Biochemist: We start from a 63-residue minibinder: MSKKDAALYILAYFVHAMASDKGNAEKYYEEAKKFIREVFGKDDKEDLEFWLDLVDSEFKKQQ

Its target is a DDE Tnp4 domain-containing protein from ants: MSATEFEELLCLVGPTISKQYVVRDPISASEQLALTLRFLASGDSMTSLSYQYLLGITTVSNIINETCQAIWNVLCPVVLRPNMEAEWLAVSESFNEKCQFPHCIGALDGKHITIQCPNKSGSAYYNYKRVHSIVLLAMCDANHIFVSIDIGAYGRQSDGGIFKHSLLGQKLEANAMDLPAPKPLWENGPDLPYVIVADEAFPLTPYLLRPYSGKDGLSTEQRIYNYRFSRARRMIGNSFGILANQWKIFRKPILASVENVIKIVQATICLHNFFTKEQY

Backbone model:
């Protein structure tokens, strides 16, 4: 992150950070933001940061959680603003240009975020089958910008259940996403809907397009279609890869409560979109 | 758009429609065949037969 990018972010979120409760010492908005960005980008433990910044662990934890909340509150309306018809059409044009896949308005997948509840005494109950994950359900465009997220589902829930109960799934079912009406791909062709690409684990719905089944072998043409489908769907996997490469907090289990993991994820999605849009 | 690309998207979208709205599957099947015939017309009988056979095959998979 450049000094210019840091100052831009500080100008946006700094006033909100400055309103936060400070228990012991006045810590500037600049210092609070710098500490939080270091935690997110490096994945250093809160204990390590406590020693580096000469702050109590509880103070470090509060700064990180409150700053992540401030980032979400300020940036979400800017970088995760719900698309209207014009924005959806632009997304579709980008998928067609980059992936040769027309009428695609998003690539959808879930990312399992491994969490580990703090345990100050070595628990003999620990086995890896009790390691919890929460699911980030996300949809991105062809420029690796997230357009919708839903975070908080437990990792044992089915993809169908996660999607059905998500805000995204509910809005799609209610026809509340402002999607463009079906249109032909060529003059005098059939009206074809705008669709989301996802893997076979997601439910079969009018707005979730799936690849051809491999049950009975595939024609060469069906294989070409499945390849183009895979290119479009790879955009969400690539977006998760970019997110985790920039924010190394995701490279190992996050030692925090579910509530605080949600704040961390929300902040990193906003930051991802904020810095990715700066490239355009 | 090439004729083969048009046929590919007709097949993909109408097969999806058949699977996601099974009560109207026969309607989608007939519409898919209609548009395949429009794409190839009288000029490409071998391609027309090939793509109509694929539509039939995908419809039978849904039954």
């Amino acid at each position: 992150m450049s000094a210019t990018e840091f100052e831009e972010l500080l100008c946006l979120v700094g006033p909100t950070i400055s309103k936060q409760y400070v228990v012991r010492d006045p810590i500037s908005a600049s210092e609070q933001l710098a500490l939080t960005l270091r935690f997110l980008a490096s994945g250093d433990s809160m204990t390590s940061l406590s020693y580096q910044y000469l702050l109590g662990i509880t103070t470090v934890s509060n700064i990180i959680n409150e700053t992540c909340q401030a980032i979400w509150n300020v940036l979400c309306p800017v970088v995760l603003r719900p698309n209207m018809e014009a924005e959806w059409l632009a997304v579709s044009e980008s998928f067609n240009e980059k992936c040769q896949f027309p009428h695609c308005i998003g690539a959808l997948d879930g990312k399992h975020i491994t969490i580990q509840c703090p345990n100050k005494s070595g628990s003999a109950y620990y086995n890896y089958k009790r390691v919890h994950s929460i699911v980030l359900l996300a949809m991105c465009d062809a420029n690796h910008i997230f357009v919708s997220i839903d975070i908080g589902a437990y990792g044992r829930q089915s993809d169908g259940g996660i999607f059905k109960h998500s805000l995204l799934g509910q809005k799609l079912e209610a026809n509340a996403m402002d999607l463009p009406a079906p249109k032909p791909l060529w003059e005098n062709g059939p009206d074809l809907p705008y669709v989301i690409v996802a893997d076979e684990a997601f439910p079969l719905t009018p707005y979730l397009l799936r690849p051809y089944s491999g049950k009975d072998g595939l024609s060469t043409e069906q294989r070409i279609y499945n390849y183009r489908f895979s290119r479009a769907r790879r955009m969400i996997g690539n977006s998760f890869g970019i997110l985790a490469n920039q924010w190394k907090i995701f490279r190992k289990p996050i030692l925090a409560s579910v509530e605080n993991v949600i704040k961390i994820v929300q902040a990193t999605i906003c930051l991802h979109n904020f810095f990715t849009k700066e490239q355009y | 758009m090439s004729k083969k690309d048009a046929a590919l998207y007709i097949l993909a979208y109408f097969v999806h429609a058949m699977a996601s709205d099974k009560g109207n599957a026969e309607k989608y099947y007939e519409e898919a065949k209609k548009f395949i015939r429009e794409v190839f017309g009288k000029d490409d009988k071998e391609d027309l037969e090939f793509w109509l056979d694929l539509v039939d095959s995908e419809f039978k998979k849904q039954q």

How does the binder sit?

Structural biologist: Helix 1 lies along target loops and a helix, with binder Y9 against target P102, L185 and Y225, and binder Y13 against target L192, P193, V195 and L209. Helices 2 and 3 add flanking contacts. All structures and binding effects here are computed and would need experimental confirmation.

Biochemist: The first candidate is A6->K/Y9->F. Binder A6 touches target W186, while Y9 hydrogen-bonds to target R228 and the Q100 backbone. Which way does this push binding?

Structural biologist: Upward, by prediction, so both substitutions carry forward. K6 still touches target W186. F9 gives up the hydrogen bonds but adds target F101, suggesting that ring packing matters more than the hydroxyl, though either substitution could be responsible.

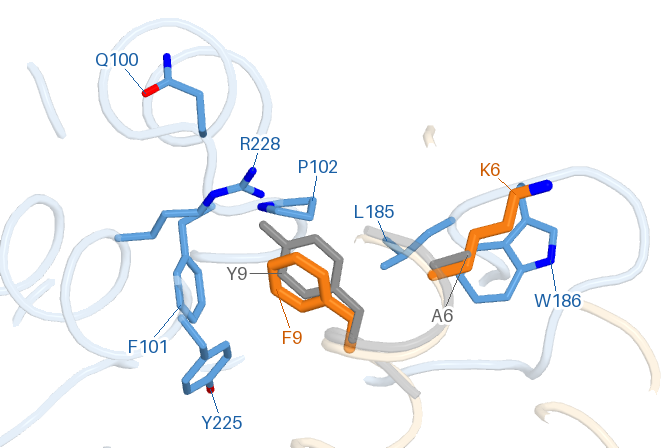
Y9->F/A6->K near target F101, P102 and W186, with old side chains gray, new ones orange and target residues blue. Throughout, dashed lines are the polar contacts of just the one model drawn; the text counts only contacts that most of the models share.

Biochemist: Does K6->R/F9->V/H16->F/E58->L cost us anything? Besides those two sites, it changes H16, which hydrogen-bonds to the target backbone at T205 and L208, and E58, which bonds to target Q222.

Structural biologist: Yes, predicted binding falls sharply, with no reliable placement of the binder. Phenylalanine cannot make histidine's hydrogen bonds, and valine fills less space than F9; either could contribute.

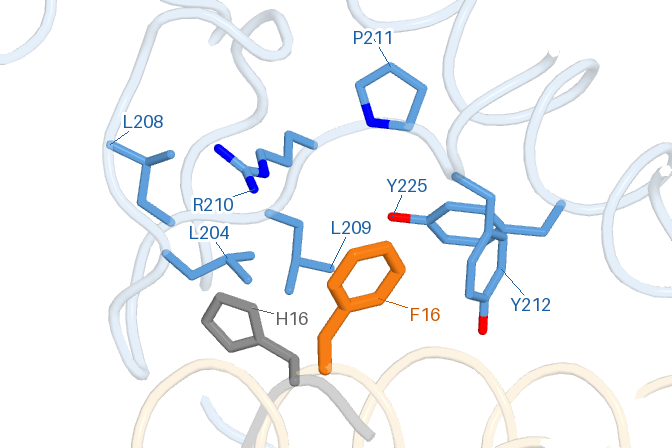
H16->F near target L204, L208 and L209.

Biochemist: Would M1->L/K6->L/S20->G/E38->D raise or lower binding? M1 and K6 share target W186, S20 meets target T205, and E38 grazes target N188.

Structural biologist: Lower it greatly, the predictions say. Glycine might loosen helix 1, but without a dependable pose the cause stays open.

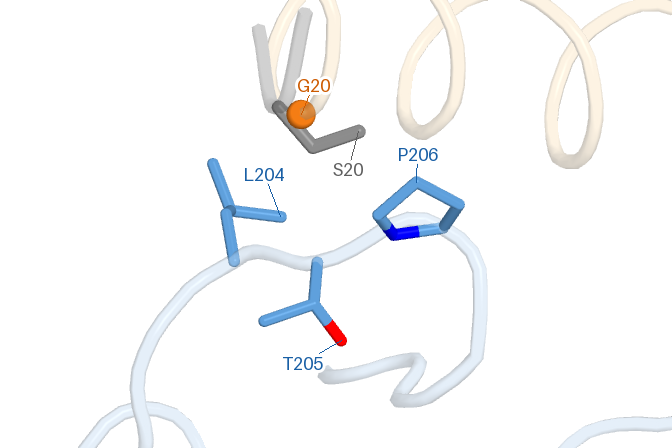
S20->G beside target L204, T205 and P206.

Biochemist: Should K6->L/A12->V/Y13->D/E58->L be avoided? A12 nestles against target Y212 and Y225, and Y13 occupies its hydrophobic patch.

Structural biologist: Yes, modelled binding drops steeply and the binder's position becomes uncertain. Burying aspartate among nonpolar residues is a plausible cause.

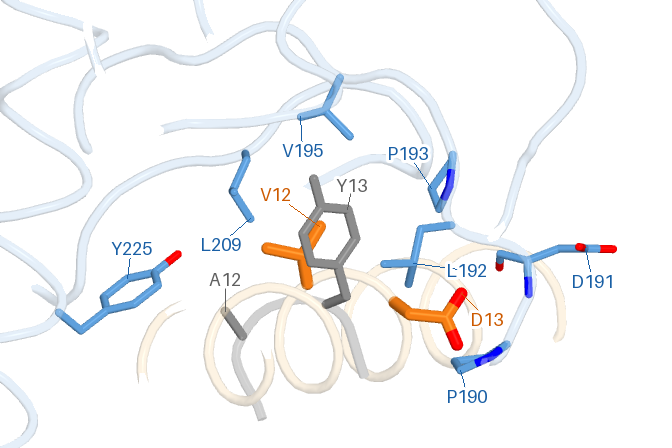
Y13->D/A12->V near target L192, V195, L209 and Y225.

Biochemist: Predict the consequence of L11->I/A12->L/F14->Y/E38->R. L11, like A12, touches target Y212, and F14 rests on target P190.

Structural biologist: Probably much weaker engagement. No convincing complex emerges. Leucine may be too bulky for alanine's space, although that substitution isn't isolated.

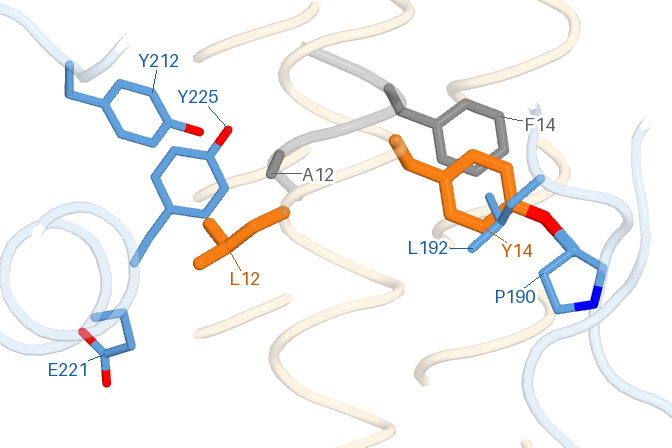
A12->L/F14->Y near target P190, Y212 and Y225.

Biochemist: Y13->F removes the hydroxyl from the ring lying on target L192, P193, V195 and L209. In which direction does binding move?

Structural biologist: Strongly upward in the prediction, making this the best design so far. F13 keeps the same partners, so I infer that this nonpolar patch prefers a ring with no hydroxyl to strip of water.

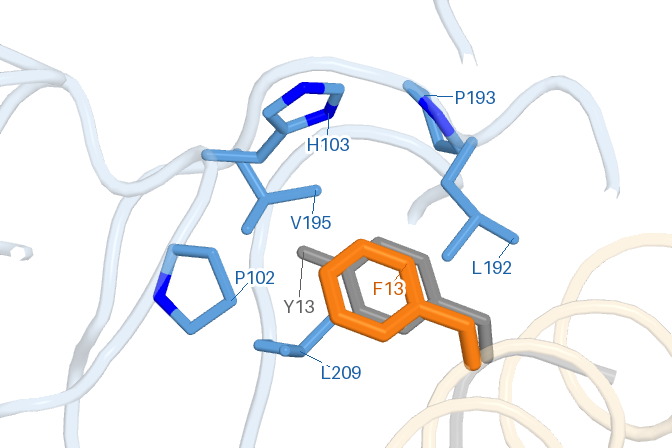
Y13->F among target L192, P193, V195 and L209.

Biochemist: Is there a cost to K4->N/K6->I/V15->L/H16->Q? K4 brushes target E221 and I224, V15 brushes target Y212, and H16 now touches target P206 besides making its backbone bonds.

Structural biologist: Yes, a large predicted loss. Q16 keeps the bonds but loses target P206, L15 packs against target Y212, and N4 has no steady partner. I6 holds target W186 while binder M1 leaves it. Histidine's shape may matter, but the blame could be shared.

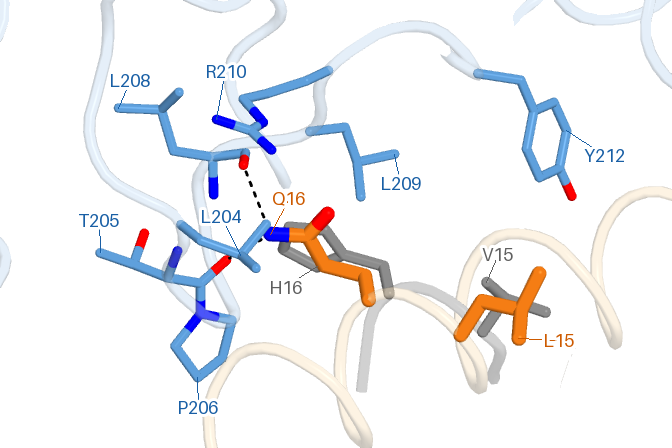
H16->Q/V15->L near target T205, P206, L208 and Y212.

Biochemist: Would H16->L/E38->N raise or lower binding? It replaces that backbone-bonding histidine and the glutamate skirting target N188.

Structural biologist: Lower it substantially, by prediction. L16 lies against target P206, L208 and L209, and N38 has no lasting contact. Packing probably cannot repay the missing hydrogen bonds.

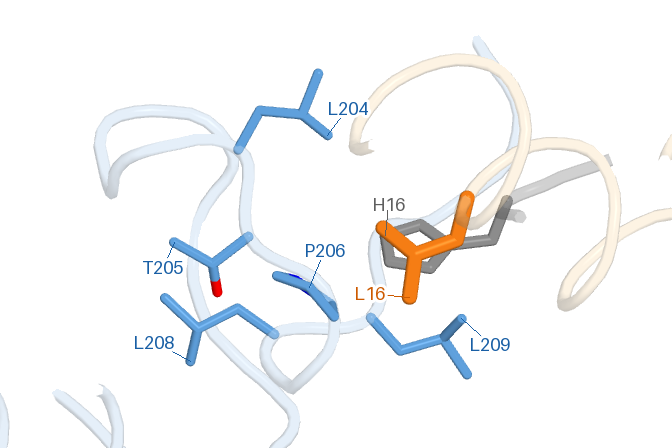
H16->L near target P206, L208 and L209.

Biochemist: Should we avoid M1->T/K4->I/F13->Y/L54->Y? M1 touches target L185 and W186, F13 fills its patch, and L54 skims target S219 and Q222.

Structural biologist: Yes, computed binding plunges, with no trustworthy pose. Restoring the hydroxyl at position 13 likely contributes, and the other substitutions may too.

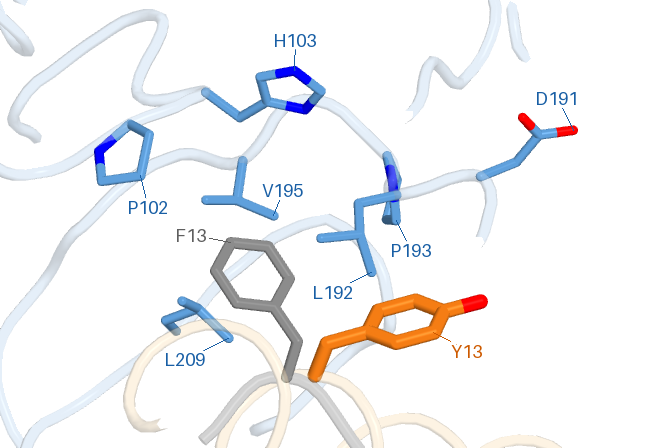
F13->Y among target L192, P193, V195 and L209.

Biochemist: W51, on binder helix 3, leans on target E221. What do you predict for W51->F?

Structural biologist: Probably weaker engagement. F51 still meets target E221, and binder F14 even gains target L192, so the contacts don't explain the loss.

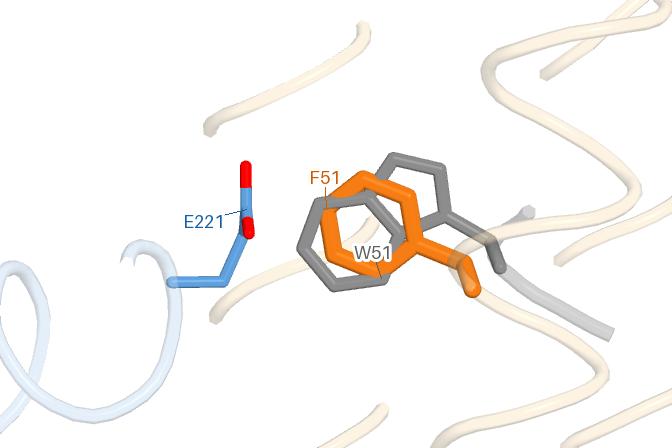
W51->F beside target E221.

Biochemist: F35, on binder helix 2, covers target G189 and P190. Where does F35->H push binding?

Structural biologist: Nowhere much, by prediction, so we keep F35. H35 retains only target P190; apparently either ring serves there.

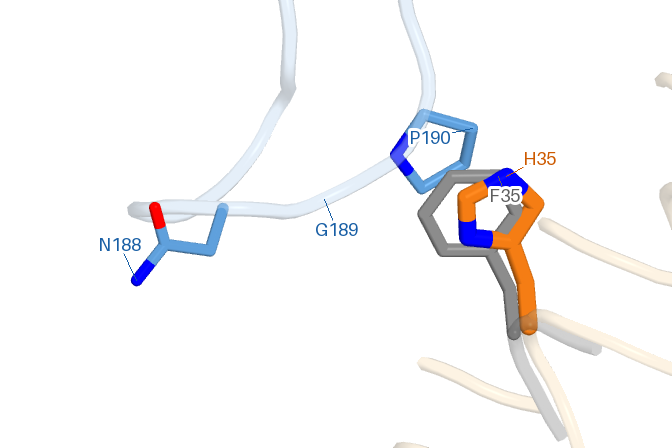
F35->H near target N188, G189 and P190.

Biochemist: Does H16->K alone cost anything, given histidine's bonds to target T205 and L208?

Structural biologist: Yes, predicted binding is far weaker. Both bonds disappear, and K16 lands beside target R210, where the positive charges probably repel.

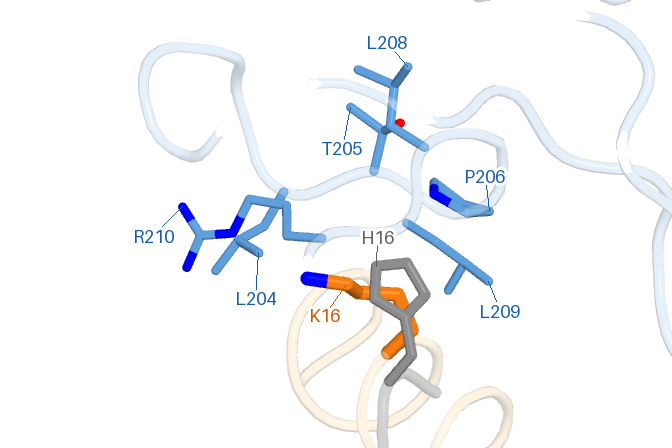
H16->K near target T205, L208 and R210.

Biochemist: Would H16->L/E58->Y raise or lower binding? Both old residues make hydrogen bonds, H16 to the target backbone and E58 to target Q222.

Structural biologist: Expect it to fall a long way. Y58 keeps its bond and adds target Y212, while L16 merely rests against target L204, P206 and L209. The lost backbone bonds are again the likely reason.

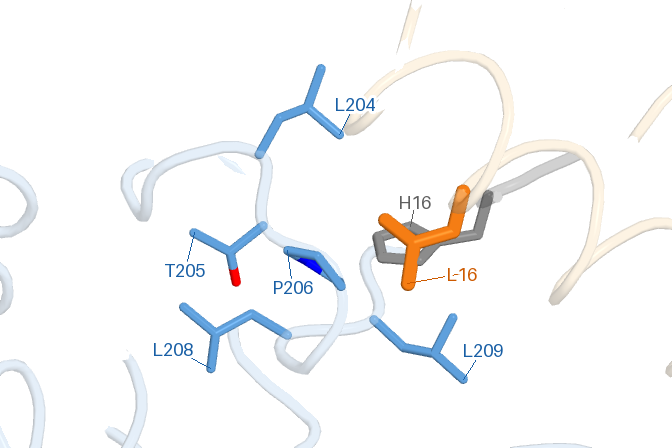
H16->L near target L204, P206 and L209.

Biochemist: Should K4->L/A7->G/S20->V/F35->H be avoided? K4 grazes target E221 and I224, A7 has no steady partner, S20 meets target L204, T205 and P206, and F35 covers target G189 and P190.

Structural biologist: No, it boosts predicted binding, and all four carry forward. L4 only brushes target E221, G7 still lacks a partner, and H35 keeps target P190. V20 retains serine's neighbours and may suit the leucine and proline better. F35->H was neutral alone, but none of the others can be singled out.

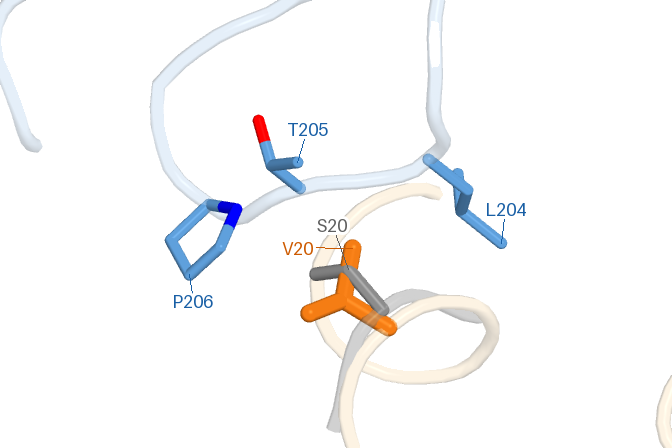
S20->V beside target L204, T205 and P206.

Biochemist: Which design is best overall?

Structural biologist: The one carrying K4->L/A6->K/A7->G/Y9->F/Y13->F/S20->V/F35->H, predicted to bind far better than the start: MSKLDKGLFILAFFVHAMAVDKGNAEKYYEEAKKHIREVFGKDDKEDLEFWLDLVDSEFKKQQ

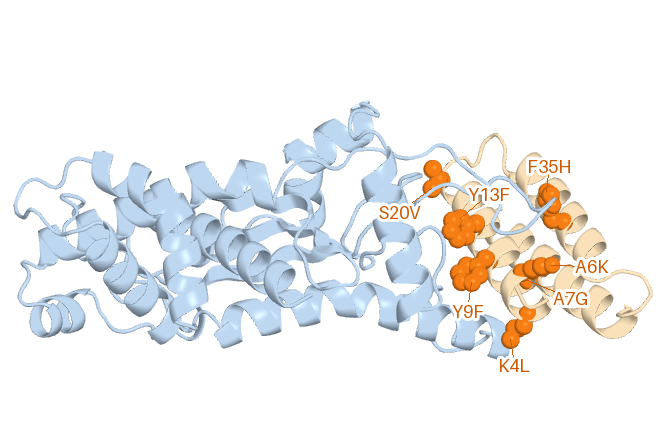
The final complex, with the target pale blue, the binder pale orange and side chains that differ from the start as orange spheres.

Biochemist: So what does this target want from a binder?

Structural biologist: The predictions favor a largely nonpolar face on helix 1. Phenylalanine at binder position 13 is the clearest preference; F9 and V20 appear in gains only alongside other substitutions. They also favor H16 for bonding to the target backbone at T205 and L208, and W51 over phenylalanine, while position 35 accepts phenylalanine or histidine. Binder D5 keeps a salt bridge to target R228, and binder E58 its bond to target Q222, though neither is tested alone.

They argue against replacing H16, especially with a positive charge near target R210, and against a hydroxyl at position 13. Less certainly, they disfavor a charge at 13 or extra bulk in place of binder A12.